Scientist: The target is the arabinose metabolism transcriptional repressor from Bacillaceae: MHHHHHHLEVLFQGPLGSEFMLPKYAQVKEEISSWINQGKILPDQKIPTENELMQQFGVSRHTIRKAIGDLVSQGLLYSVQGGGTFVA

The starting nanobody is: QVQLVESGGGLVQAGGSLTLSCVASGRIGSIGAMGWFRQAPGKEREFVAAIRLSGGSTNYADSVKGRFTISRDDAKNTVYLQMNSLKPEETAVYYCAAGDWAFDNFGEKVFDYWGQGTQVTVSS

In silico complex, binder last:
């Protein structure tokens, strides 16, 4: 088992029972991605606001913005200035 | 997990009032929204009302606005639906629902937990 933290997709257990903790921003990304995959938010529908995401995840605005920014650069979300963030 | 138990259903005459209750138990600290749906015989289950547990904002189906009120008692982990001026077409099984997240839409998919339902019958 490599003994280092990578920003991997999920918390997982290694072959020897050890665990890796995903960074908070990666946990946020995985949760938002699951909403899209489960059809909870459809294309062109708005995701929760940054304030709502901060509150319910218990994380900083910086963490939320990093997660959203990554998903936007991957083409899964898009942002409208002053209008929020939407499923692409 | 989260368990939801509805109560307060029954028979009421048209124009009457009824209050439904939904008690949440289990890992309720993760719940972001609660609401009510209803299913009349032979119809799809439809949204009635929801409340965001953070901030307390409420949303209603157009057909019930002004007559139904959703409210919450945090101390009892209970959500209420006050139904006034009931119509016979509101005869249905009423379901309590809860979701881990509060979304801007109220489709069934955004609600993760469901009660068994309580029958409301409105006679003419």
């Amino acid at each position: 088992m490599h003994h280092h933290h990578h920003h991997l997709e999920v918390l997982f257990q290694g072959p020897l029972g050890s665990e890796f903790m995903l960074p908070k921003y990666a946990q946020v990304k995985e949760e938002i991605s699951s909403w899209i995959n489960q059809g909870k938010i459809l294309p062109d529908q708005k995701i929760p606001t940054e304030n709502e995401l901060m509150q319910q995840f218990g994380v900083s605005r910086h963490t939320i913005r990093k997660a959203i920014g990554d998903l936007v650069s991957q083409g899964l979300l898009y942002s409208v200035q002053g209008g929020g963030t939407f499923v692409a | 997990q989260v368990q939801l138990v509805e109560s307060g259903g029954g028979l009421v005459q048209a124009g009457g009032s009824l209050t439904l209750s939904c008690v949440a138990s289990g890992r309720i600290g993760s719940i972001g929204a609660m609401g009510w749906f209803r299913q009349a015989p032979g119809k799809e289950r439809e949204f009635v009302a929801a409340i965001r547990l953070s901030g307390g904002s409420t949303n209603y189906a157009d057909s019930v606005k002004g007559r139904f009120t959703i409210s919450r008692d945090d101390a009892k982990n209970t959500v209420y639906l006050q139904m006034n001026s009931l119509k016979p077409e509101e005869t249905a099984v009423y379901y309590c629902a809860a979701g881990d997240w509060a979304f801007d839409n109220f489709g069934e998919k955004v609600f993760d937990y469901w009660g068994q339902g309580t029958q409301v019958t409105v006679s003419s």

All structures here are computed, and the effects on binding are predicted from them rather than measured.

What verdict would you give the first step, F103W/N105I/D112E in the binder's CDR3 loop?

Colleague: Unfavourable; predicted binding goes down. Originally, Phe103 rests against the target's Trp35, Lys40 and Ile41, Asn105 hydrogen-bonds to that lysine's backbone, and Asp112 forms a salt bridge with its side chain. The variant has no reliable pose, and no single mutation can be blamed. The starting design remains the parent sequence, the best so far, on which the next step builds.

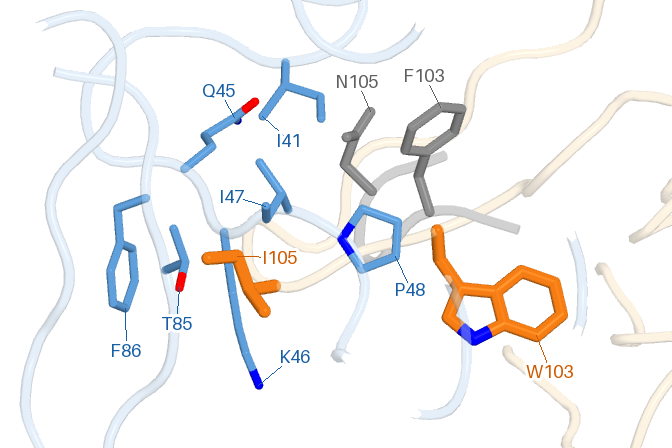
F103W and N105I laid onto the earlier pose, with old side chains gray, new ones orange, and target residues including Ile41, Gln45 and Pro48 blue. Only one of the repeated predictions is pictured each time, with dashes for its possible hydrogen bonds; the text goes by what most predictions agree on, which may be fewer bonds.

Scientist: Tell me whether I28T/D100V/D104H binds better or worse than the parent sequence.

Colleague: Better, by prediction, so all three mutations carry forward. Binder position 28, in CDR1, makes no lasting contact either way, and position 100 still only grazes target Gln56. Asp104 brushed target Lys46, whereas His104 lies lightly along Lys46 through Thr49 and Glu52. The binder's Asn105 also gains packing against target Gln45, while its Trp101 loses target Leu53. Shedding negative charge near Glu52 may help, though the mutations' effects can't be separated.

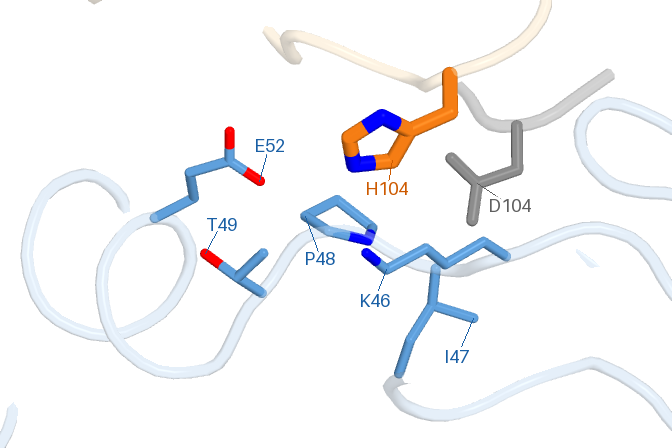
D104H beside target Lys46, Ile47, Pro48, Thr49 and Glu52.

Scientist: Does R27H/N105S/D112R weaken or strengthen binding?

Colleague: It greatly weakens predicted binding. In the parent sequence, Arg27 has no stable contact, Asn105 lies against target Gln45, and Asp112 pairs with target Lys40. The variant can't be placed with confidence. Arginine at 112 would put a positive charge beside that lysine, a plausible cause, although the other mutations may contribute.

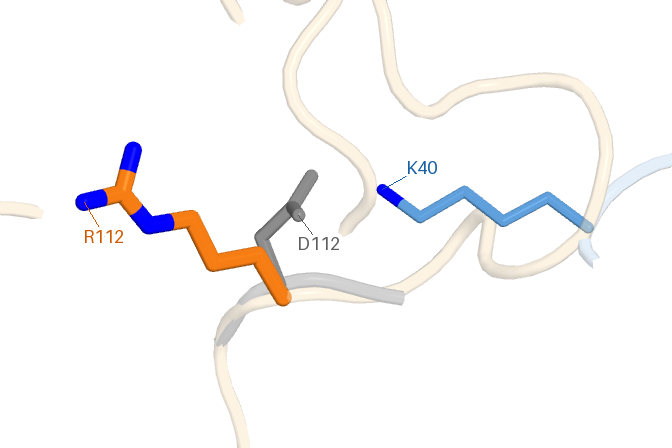
D112R laid onto the earlier pose, with target Lys40.

Scientist: N105F on its own: good idea or bad idea for binding?

Colleague: Predicted binding drops, so Asn105 stays. Its small polar amide sits against target Gln45, and no dependable pose emerges with phenylalanine. A bulky ring unable to hydrogen-bond may be a poor match for this polar spot.

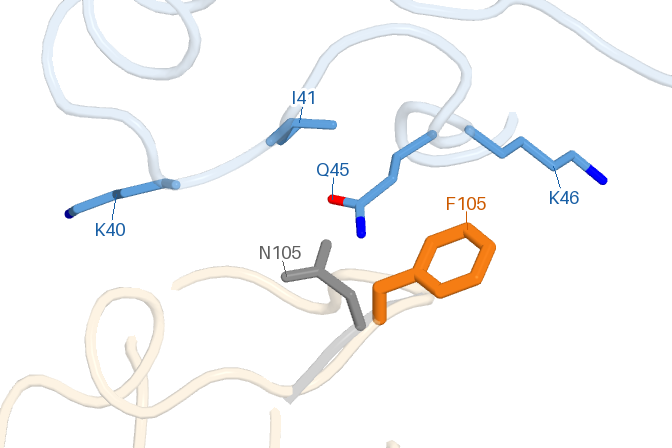
N105F with target Lys40, Ile41, Gln45 and Lys46.

Scientist: How would you describe the impact of F103H?

Colleague: Strongly negative, according to the prediction. The binder's Phe103 nestles among target Trp35, Lys40, Ile41 and Pro48, a largely hydrophobic patch if you include the lysine's carbon chain. Histidine keeps a ring but is smaller and more polar, so it probably covers that patch poorly and costs more to remove from water. Its actual placement is uncertain.

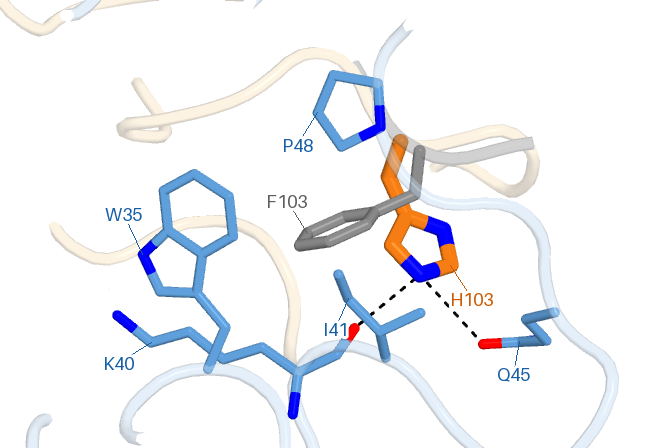
F103H among target Trp35, Lys40, Ile41, Gln45 and Pro48.

Scientist: What's your verdict on W101F?

Colleague: Neutral; computed binding is about flat, and the parent sequence is kept. The binder's Trp101 lies against target Glu31, Trp35, Gln56 and Phe57, and phenylalanine reaches the same residues, although nearby Phe103 loses its packing against target Lys40. A single aromatic ring seems enough to cover this surface.

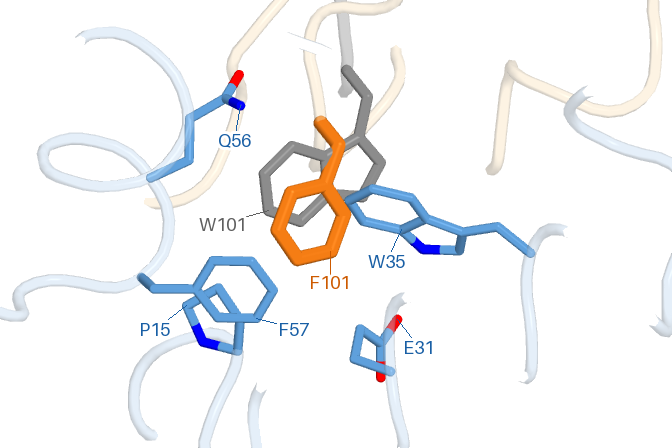
W101F with target Glu31, Trp35, Gln56 and Phe57.

Scientist: Does W101Y leave binding better or worse than the parent sequence?

Colleague: Neither; modelled binding looks about equal, so Trp101 stays. Tyrosine keeps the same packing partners and makes a hydrogen bond to target Glu31, while the binder's Phe103 again loses its packing against target Lys40. That bond brings no evident net gain. With all three aromatics performing alike, I infer that ring packing matters most here.

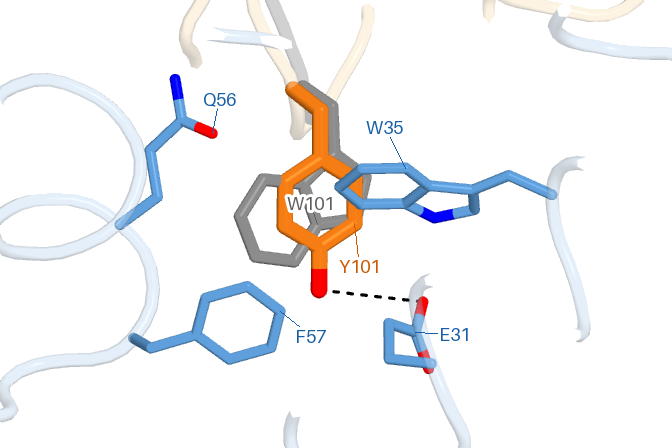
W101Y with target Glu31, Trp35, Gln56 and Phe57.

Scientist: Does N105Y weaken or strengthen binding?

Colleague: It weakens it in the prediction. Tyrosine sits against target Gln45 just as Asn105 does, so the contacts don't explain the loss. Taken with N105F, it suggests that a large ring is unwelcome here even when it carries a polar hydroxyl.

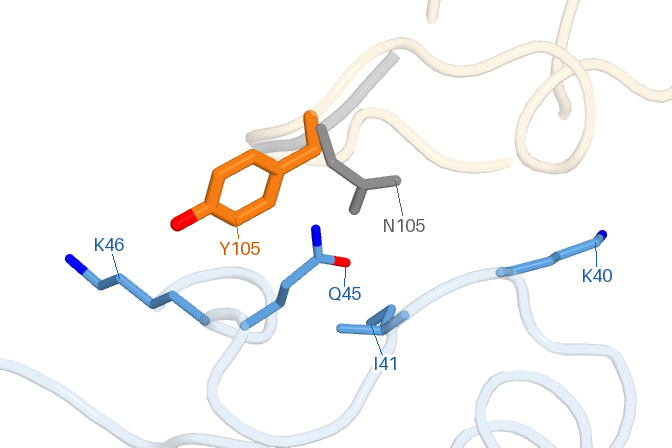
N105Y with target Lys40, Ile41, Gln45 and Lys46.

Scientist: And V110Y, further along CDR3: good idea or bad?

Colleague: Binding is expected to drop, so Val110 stays. The valine leans on target Lys40, which the binder's Phe103 and Asp112 also engage. There is no trustworthy pose with tyrosine, but its much larger side chain might crowd that arrangement.

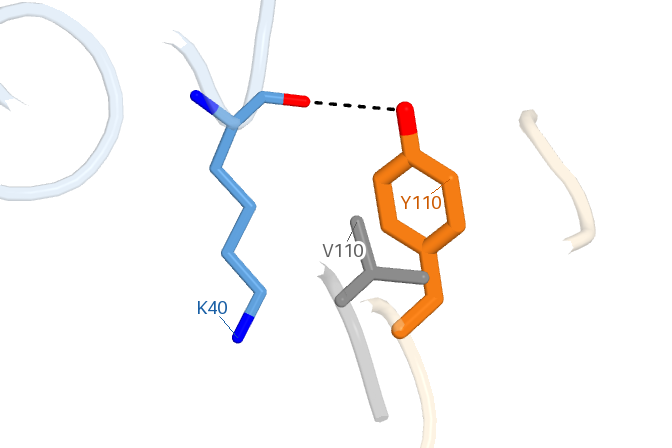
V110Y beside target Lys40.

Scientist: What impact does G32Y/H104V/V110L have?

Colleague: A strongly negative one, the prediction says. In the parent sequence, Gly32 in CDR1 has no regular partner, His104 skims target Lys46 through Thr49 and Glu52, and Val110 meets target Lys40. The variant's binding mode is unresolved. Added bulk at 32 or 110, or the loss of a polar ring at 104, could each be responsible.

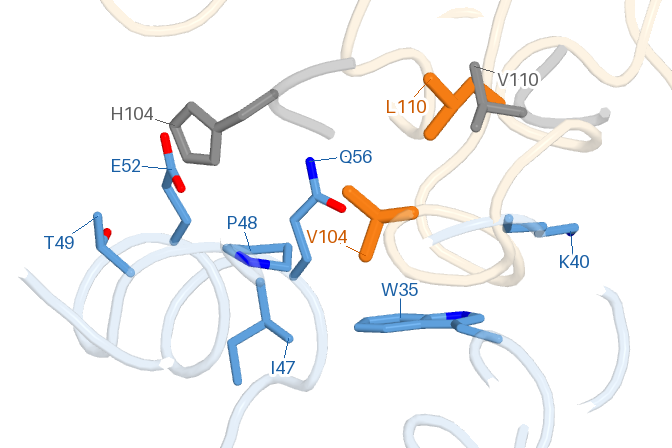
H104V and V110L laid onto the earlier pose, with target residues including Lys40, Pro48, Thr49 and Glu52.

Scientist: What verdict would you give G32I/A102V/F103L?

Colleague: Unfavourable; computed binding goes down. Beforehand, the binder's Gly32 makes no stable contact, Ala102 lightly touches target Pro48, Glu52 and Gln56, and Phe103 covers the hydrophobic patch around target Trp35. Leucine is hydrophobic but lacks the flat ring, and valine may be too broad at 102. With mutations combined and no reliable pose, those remain guesses.

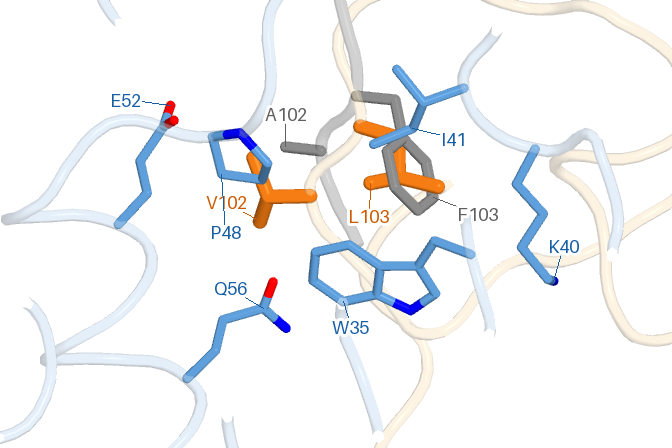
F103L and A102V with target Trp35, Lys40, Ile41, Pro48, Glu52 and Gln56.

Scientist: Tell me whether G32N leaves binding better or worse.

Colleague: Far better, as modelled, and this becomes the parent sequence. Where glycine had no side chain to offer, Asn32 settles against target Gln56, and the binder's Ser54 gains packing against target Gln55. A compact amide probably suits this polar stretch of helix, broadening the interface beyond CDR3. Tyrosine and isoleucine at 32 came only with other mutations, so their own effects are unknown.

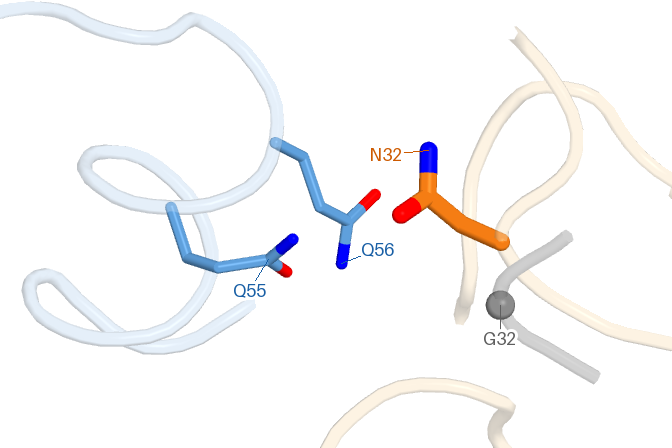
G32N beside target Gln55 and Gln56.

Scientist: Does F103T weaken or strengthen binding?

Colleague: It sharply weakens predicted binding. The binder's Phe103 spans target Trp35, Lys40, Ile41 and Pro48, and with threonine no convincing pose appears. A short, partly polar side chain probably can't cover that patch, which agrees with the result for histidine.

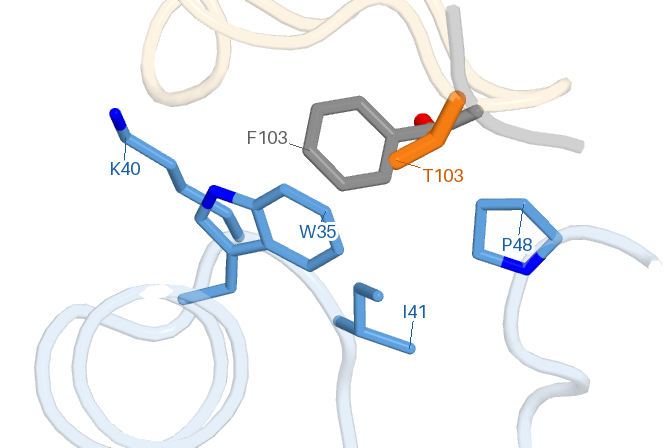
F103T among target Trp35, Lys40, Ile41 and Pro48.

Scientist: R52N, in CDR2: good idea or bad idea?

Colleague: Predicted affinity rises, and the mutation joins the parent sequence. The binder's Arg52 formed a salt bridge with the target's Glu52, whereas Asn52 only brushes that glutamate and Gln56. But the pose shifts, and the binder's His104 now packs against target Lys46 and Glu52. Removing the long arginine may let CDR3 seat more closely, which could be worth more than the salt bridge.

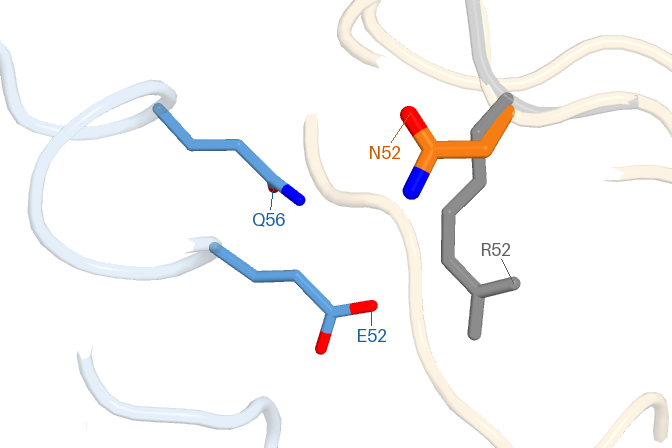
R52N with the old binder laid onto the new pose, beside target Glu52 and Gln56.

Scientist: How would you describe the impact of H104L?

Colleague: Very negative, going by the prediction. The binder's His104 lies against target Lys46 and Glu52 and hydrogen-bonds to the glutamate. The leucine variant can't be positioned reliably. Its side chain can't make that bond and would put pure hydrocarbon beside charged residues, which likely explains the loss.

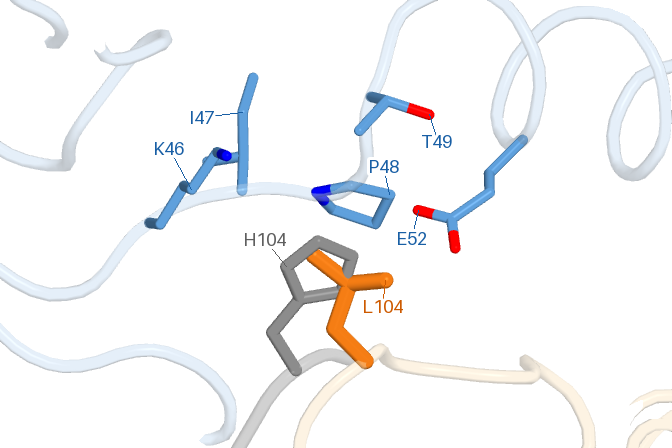
H104L with target Lys46, Ile47, Pro48, Thr49 and Glu52.

Scientist: What's your verdict on S30G/F103W/D112G?

Colleague: Unfavourable; predicted binding falls a long way. In the parent sequence, Ser30 grazes target His6, Phe103 fills the hydrophobic patch, and Asp112 pairs with target Lys40. The new pose is uncertain, but glycine can't form that salt bridge, and tryptophan may be too large for the patch. Neither step containing F103W isolates its effect.

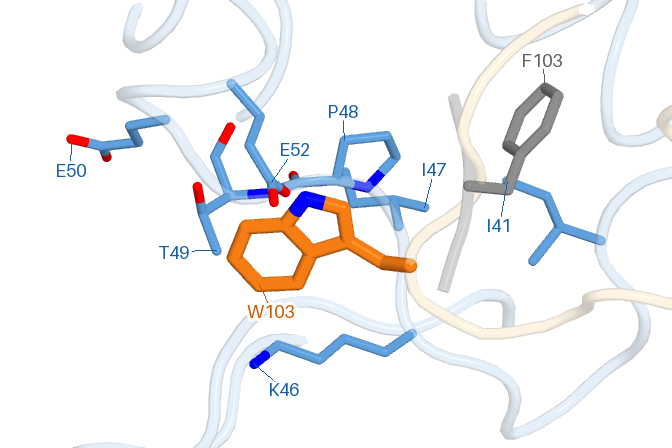
F103W laid onto the earlier pose, with target residues including Ile41, Lys46, Pro48 and Glu52.

Scientist: Which design comes out best overall?

Colleague: The one carrying I28T/G32N/R52N/D100V/D104H, which has a confidently modelled interface and is predicted to bind far better than the start: QVQLVESGGGLVQAGGSLTLSCVASGRTGSINAMGWFRQAPGKEREFVAAINLSGGSTNYADSVKGRFTISRDDAKNTVYLQMNSLKPEETAVYYCAAGVWAFHNFGEKVFDYWGQGTQVTVSS

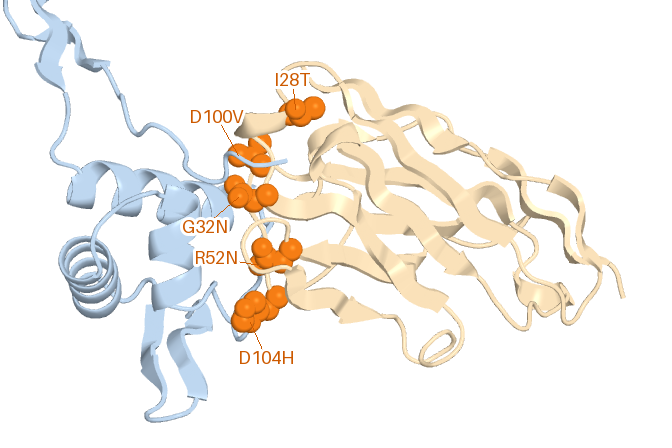
The whole final complex, with the target pale blue, the binder pale orange, and side chains that differ from the start as orange spheres.

Scientist: So what does this target want from a binder?

Colleague: The predictions favour a CDR3 with two aromatic residues against the target's Trp35. Binder position 101 accepts tryptophan, phenylalanine or tyrosine. Position 103 does best with phenylalanine, and smaller polar replacements cost a great deal. They also favour histidine at 104, hydrogen-bonded to target Glu52. Around target Lys40, the best design keeps Asn105 bonded to the backbone, a compact Val110 alongside, and Asp112 supplying the opposite charge, though 112 never changes alone.

Outside CDR3, they favour asparagine at binder positions 32 and 52, facing the helix that carries target Glu52 and Gln56. In the final model, the binder's Asn32, Val100 and Trp101 also contact target His6, and its Leu53, Asp74 and Asn77 contact target Met1. Those two target residues belong to what looks like a purification tag, so those contacts may not carry over to the natural protein.

The predictions argue against large rings at binder positions 105 and 110, leucine at 104, and keeping Arg52 merely for its salt bridge.